Researcher: The target is a DUF2493 domain-containing protein from Schitoviridae: MKLIIAGGRDFTNTEYMMESLVSLLNQGLIPDSPVLVCGMARGADLTAHDLWSKYGMEIIEVPADWATLGRSAGHIRNAKMGKLADACVAFWDGKSSGTKGMIDYMNKAGKPCWVFNY

The starting nanobody, numbered sequentially along its chain, is: EVQLVESGGGVVQPGGSLRLSCAASGFLFDLLDLYWYRQAAGIERELIARITYDGSTKYVDSVKGRFTISRDNSENTMYLQMNSLRAEDTGLYYCAAEYGLSYSPNRRIYWGQGTLVTVSS

Folding the sequences together gives this model.
Amino acid sequence: MKLIIAGGRDFTNTEYMMESLVSLLNQGLIPDSPVLVCGMARGADLTAHDLWSKYGMEIIEVPADWATLGRSAGHIRNAKMGKLADACVAFWDGKSSGTKGMIDYMNKAGKPCWVFNY
Amino acid sequence: EVQLVESGGGVVQPGGSLRLSCAASGFLFDLLDLYWYRQAAGIERELIARITYDGSTKYVDSVKGRFTISRDNSENTMYLQMNSLRAEDTGLYYCAAEYGLSYSPNRRIYWGQGTLVTVSS
């Protein structure tokens, strides 16, 4: 399973991320060896990247091309991620528009998206 | 997927010592509850020691004071130090794991293949 971890640039709570993932695992909603699809942004993206790296798990890096695409880079990167991935886990403060955009993409694509509020 | 591989089994004399290792590969080892089971010939597999994700330990009476379970989260490994071994400790030793934190009816138990311990003169 190719899994997006998305969320706010202020989200660095590794323990809450781990607990949320174990909850999904114990419900049989995600496998025990998901491939991370990582947007390489600060916060939730890099928190997940560090977690996957710790366990030697596979990561597909999908960075935004700010130098070429400017202000559109984040949106274009998120669309590429949503096309590539099978599912999404989002850590959302209820306000971040970037995180909402990722959630909305997955819902519109008919792909699972589990939202954990903070 | 989570995979568990035991090692350290062998032949030892009564009163001797062995250290078993259980190397885990896979995801979120730090949140696994970890177990040692043993199976003697003709007997059902029995739990002998447990270490939870937060480090709490429990032992069956027959191994208390002789066996020590431990974990090293930096190496993704659980250990069983077995001292003062007796003939009745002979058997196939399995590690097992499950994700802790919350109960779920779909909660999966992961098993190793086992390592043989023989206590013989």

Modeller: All the structures and binding effects here come from prediction rather than measurement.

Researcher: The first round edits the binder's CDR3. Any binding penalty from R107S?

Modeller: Yes, a large predicted penalty. R107 only grazes target N26, yet with serine there the binder can't be placed confidently on the target. So light a contact doesn't explain the loss. The starting design stays.

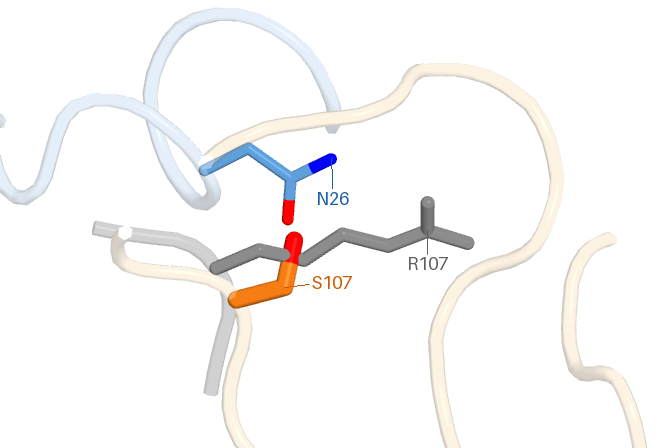
R107S beside target N26, with the old side chain gray, the new one orange and target residues blue. These views use one predicted model apiece and draw its polar contacts as dashes; the description keeps to bonds found in a majority of the models.

Researcher: Is R108N, next door, likely to strengthen binding?

Modeller: No, it is predicted to weaken it. R108 just brushes target D32, and the asparagine variant has no reliable pose. Losing a positive charge near that aspartate may be the cost, so we keep the arginine.

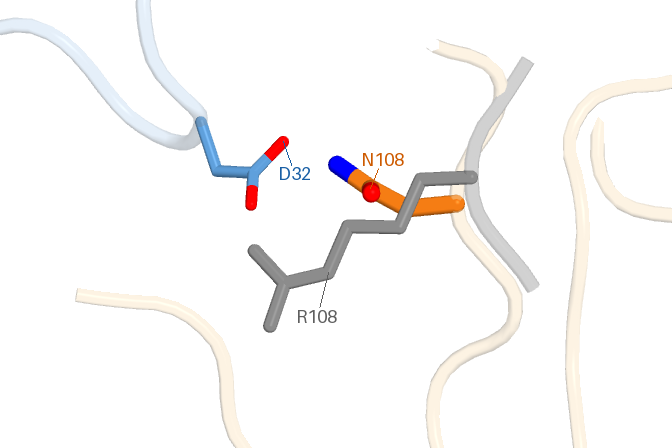
R108N with target D32.

Researcher: Characterise the binding outcome of L32Y, in CDR1.

Modeller: Greatly improved binding, as modelled. The leucine has no consistent contact, whereas binder Y32 hydrogen-bonds to the target's D32. A longer side chain ending in a hydroxyl plausibly suits that carboxylate.

The pose also shifts. The binder's G26 backbone gains a hydrogen bond to target S33, its L28 trades target L51 for M57, and its D30 settles against target Y55. Binder L31 and Y99 lose their packing with target M18 and V22, respectively. The gain may therefore reflect the rearrangement as well as the new bond. This becomes the best design so far.

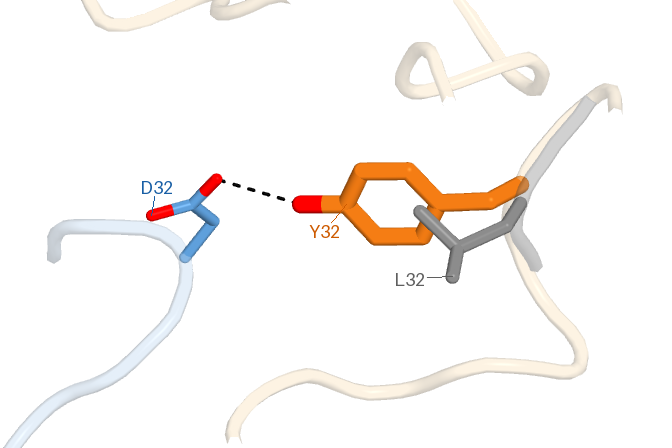
L32Y with target D32, the old binder laid onto the new pose.

Researcher: With Y32 carried forward, would you expect F29V to loosen this binder's hold on the target?

Modeller: Yes, the predicted hold is far looser. F29, in CDR1, rests against target Y55, and with valine the binding arrangement becomes uncertain. A small, branched side chain probably can't replace the ring's broad surface. F29 stays.

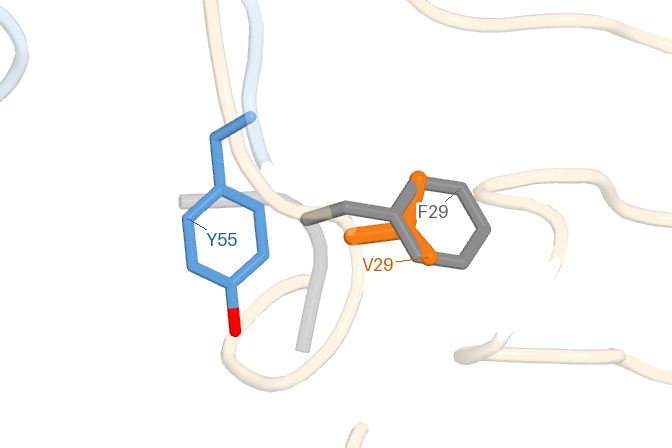
F29V with target Y55, the variant laid onto the earlier pose.

Researcher: What happens to binding if we go with Y103F in CDR3?

Modeller: It is predicted to be roughly unchanged. The tyrosine has no stable target contact and the phenylalanine only skims target N26, so the hydroxyl seems to matter little. The edit isn't kept.

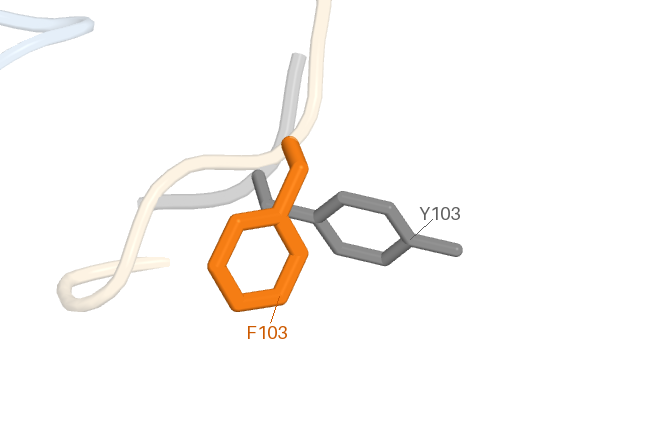
Y103F, with no target residue close enough to draw.

Researcher: Would the S104P variant bind better or worse than the best design so far?

Modeller: Neither; it is modelled as about the same. In the current pose, this CDR3 serine makes no lasting contact. Proline lightly touches target L25 and G28, apparently too little to help, so S104 remains.

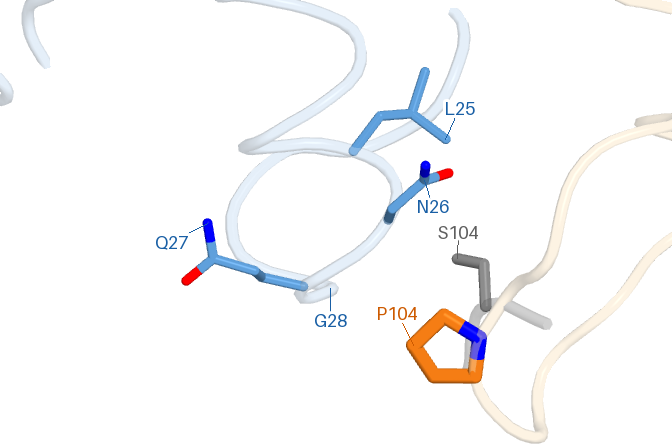
S104P with target L25, N26, Q27 and G28.

Researcher: Any binding penalty from N106F, in the same loop?

Modeller: None predicted, and no bonus either. The asparagine grazes target G28, while the phenylalanine finds no regular partner. Extra hydrophobic surface presumably earns nothing unless it has somewhere to pack. We stay with N106.

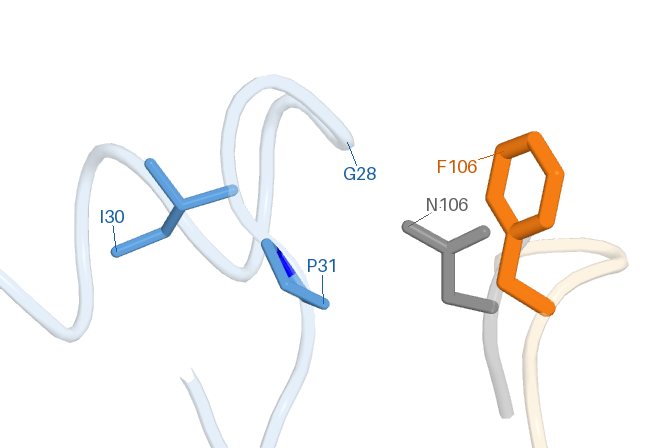
N106F with target G28, I30 and P31.

Researcher: Is Y99N, earlier in CDR3, likely to strengthen binding?

Modeller: No, the prediction is weaker binding. Y99 lies against target L25 and hydrogen-bonds to target N26, both in a helix. Asparagine gives up both for a hydrogen bond to target D32. That bond seems a poor exchange for a side chain offering a ring and a polar tip together, so Y99 is retained.

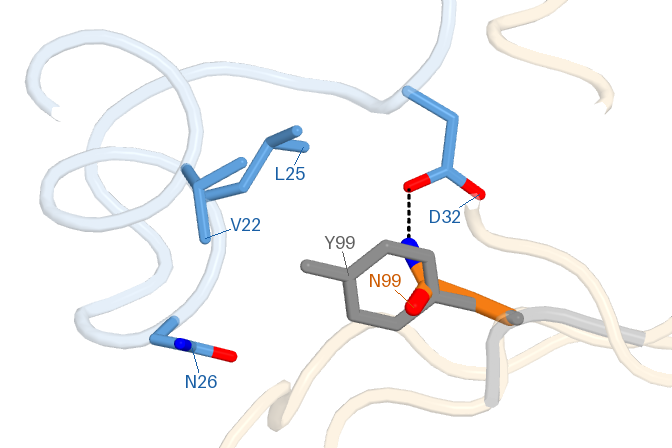
Y99N with target V22, L25, N26 and D32.

Researcher: Back in CDR1, characterise the binding outcome of L28R.

Modeller: Severely impaired binding, by prediction. L28 nestles against target M18, Y55 and M57, and with arginine no dependable pose emerges. The likely problem is putting a charge into a largely hydrophobic patch. The edit is dropped.

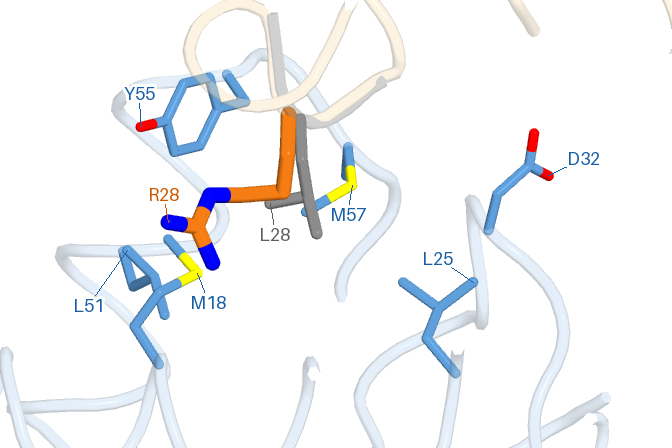
L28R laid onto the earlier pose, with target M18, L25, D32, L51, Y55 and M57.

Researcher: Would you expect L28F to loosen the binder's hold?

Modeller: No, it is predicted to tighten it. Phenylalanine keeps the contacts with target M18, Y55 and M57 and also reaches target L25, L51 and W52. The larger nonpolar side chain appears to fill the patch more completely, without the cost of burying a charge. The best design so far now carries L32Y and L28F.

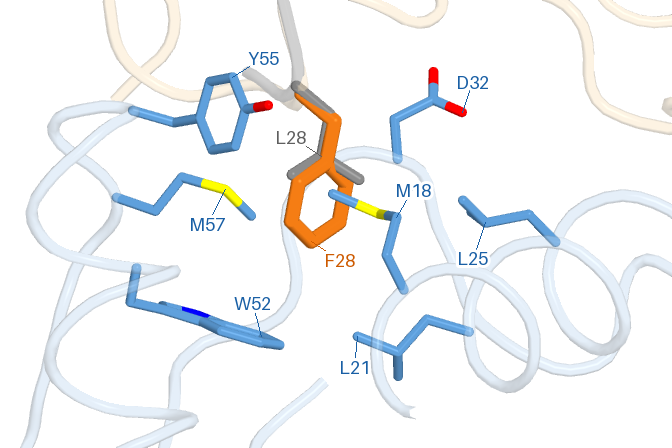
L28F with target M18, L21, L25, D32, W52, Y55 and M57.

Researcher: What happens to binding if we add P105N in CDR3?

Modeller: Nothing really; computed binding is about the same. Neither proline nor asparagine keeps up a contact with the target, and the edit is left out.

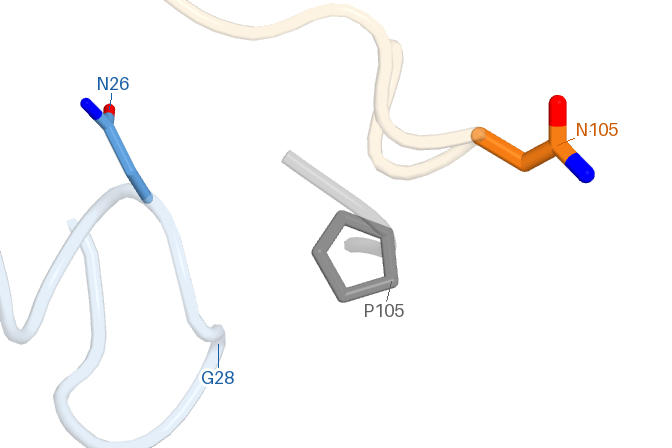
P105N with target N26 and G28.

Researcher: Would P105S bind better or worse than the best design so far?

Modeller: Neither, according to the prediction. Serine has no steady partner on the target either. The two rounds together suggest that binding doesn't depend on proline's rigidity here, though with nothing gained, P105 stays.

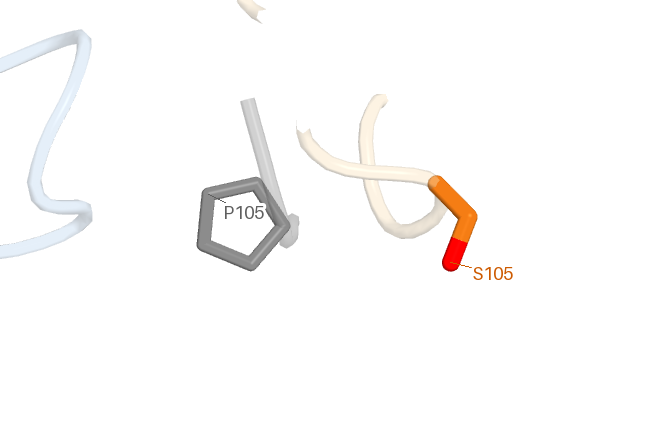
P105S, the old binder laid onto the new pose, with no target residue near enough to draw.

Researcher: Any binding penalty from T52N, in CDR2?

Modeller: None is expected, nor any benefit. Neither threonine nor asparagine engages the target consistently, so this polar swap probably falls outside the binding surface. We keep T52.

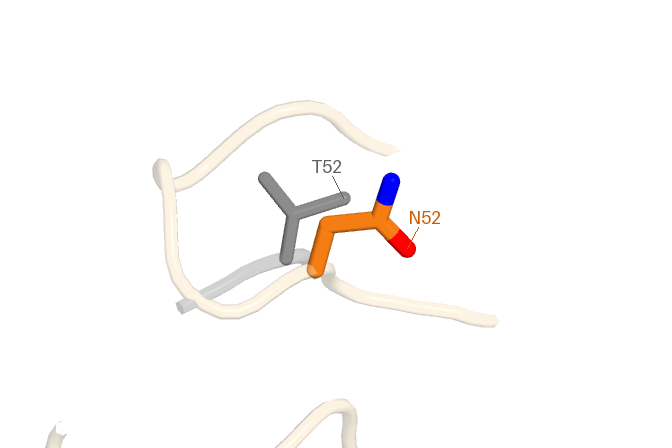
T52N, with no target residue within drawing range.

Researcher: Is G26W, in CDR1, likely to strengthen binding?

Modeller: No, it is predicted to weaken it sharply. The G26 backbone hydrogen-bonds to target S33 and to the backbone of target Y55, while the tryptophan variant can't be positioned with confidence. Such a close approach may leave no room for a bulky ring, or may need a backbone shape that glycine adopts easily. G26 stays.

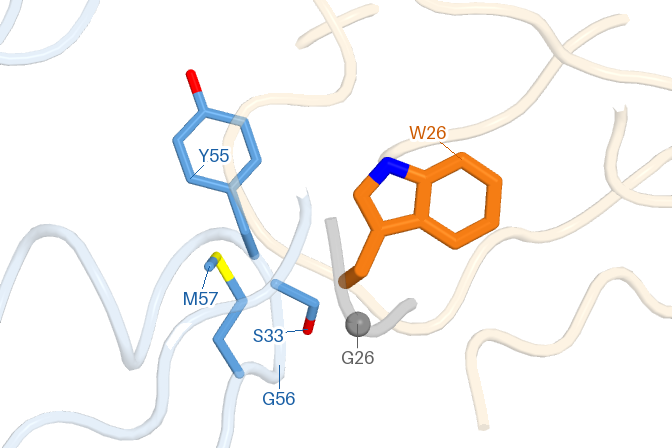
G26W laid onto the earlier pose, with target S33, Y55, G56 and M57.

Researcher: Characterise the binding outcome of F28Y.

Modeller: Strongly impaired binding in the prediction. Tyrosine still meets target M18, Y55 and M57 but loses L25, L51 and W52. Elsewhere, binder L31 moves from target V22 to M18, and binder S102 gains a hydrogen bond to target N26. The edit adds only a hydroxyl, so I infer that the patch tolerates polar groups poorly, which fits the arginine result too. F28 is kept.

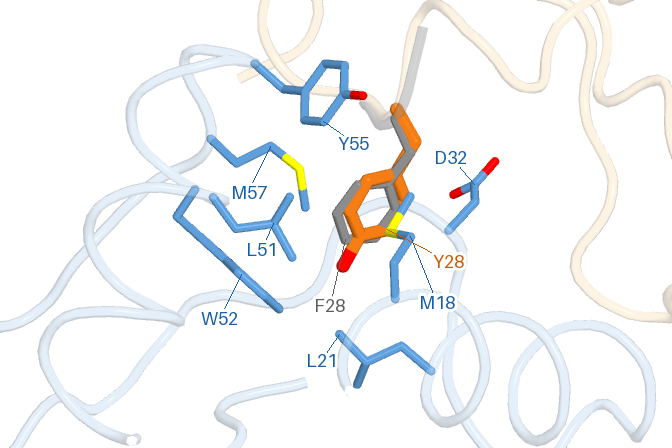
F28Y with target M18, L21, D32, L51, W52, Y55 and M57.

Researcher: Would you expect D30S, also in CDR1, to loosen the hold?

Modeller: Yes, the modelled hold loosens a great deal. D30 forms a salt bridge with target K54, and both packs against and hydrogen-bonds to target Y55. Serine keeps only the hydrogen bond, and binder F28 loses touch with target L25. The charge pair probably helps seat the loop, so D30 remains.

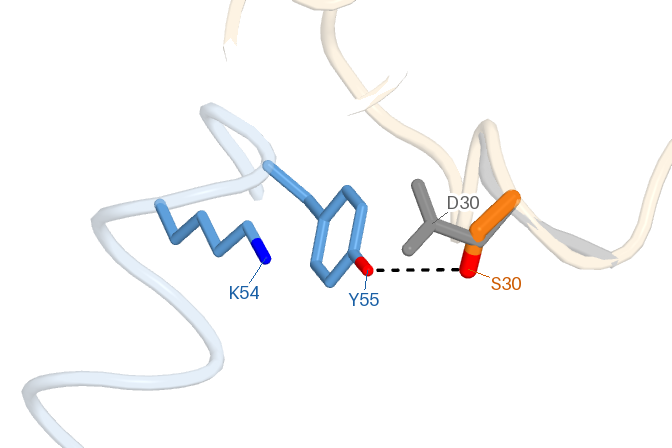
D30S with target K54 and Y55.

Researcher: Which design ranks highest overall?

Modeller: The one with L32Y and L28F, which is predicted to bind far better than the start and has a confidently modelled interface: EVQLVESGGGVVQPGGSLRLSCAASGFFFDLYDLYWYRQAAGIERELIARITYDGSTKYVDSVKGRFTISRDNSENTMYLQMNSLRAEDTGLYYCAAEYGLSYSPNRRIYWGQGTLVTVSS

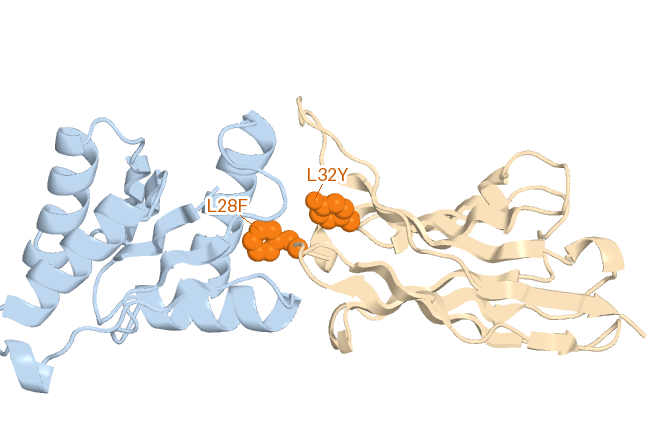
The whole final complex, target pale blue and binder pale orange, with side chains that differ from the start as orange spheres.

Researcher: So what does this target want from a binder?

Modeller: The predictions favor an interface led by CDR1. At binder position 28 they prefer a large nonpolar ring, which covers target M18, L25, L51, W52, Y55 and M57. Around it they favor glycine at 26 for close backbone bonding, an aromatic ring at 29 against target Y55, a negative charge at 30 for target K54, and tyrosine at 32 to bond with target D32.

In CDR3, they favor tyrosine at 99 against target L25 and N26. The final model also pairs binder L31 with target V22, binder Y110 with target D32, and framework N76 with the backbone of target K54, though no round tests those positions.

They argue against a charge or hydroxyl at binder position 28, bulk at 26, and smaller replacements at 29, 30 or 99. Replacing R107 or R108 is also costly in the starting design, despite their faint contacts. The edits tried at 52 and 103 to 106 leave predicted binding about where it is.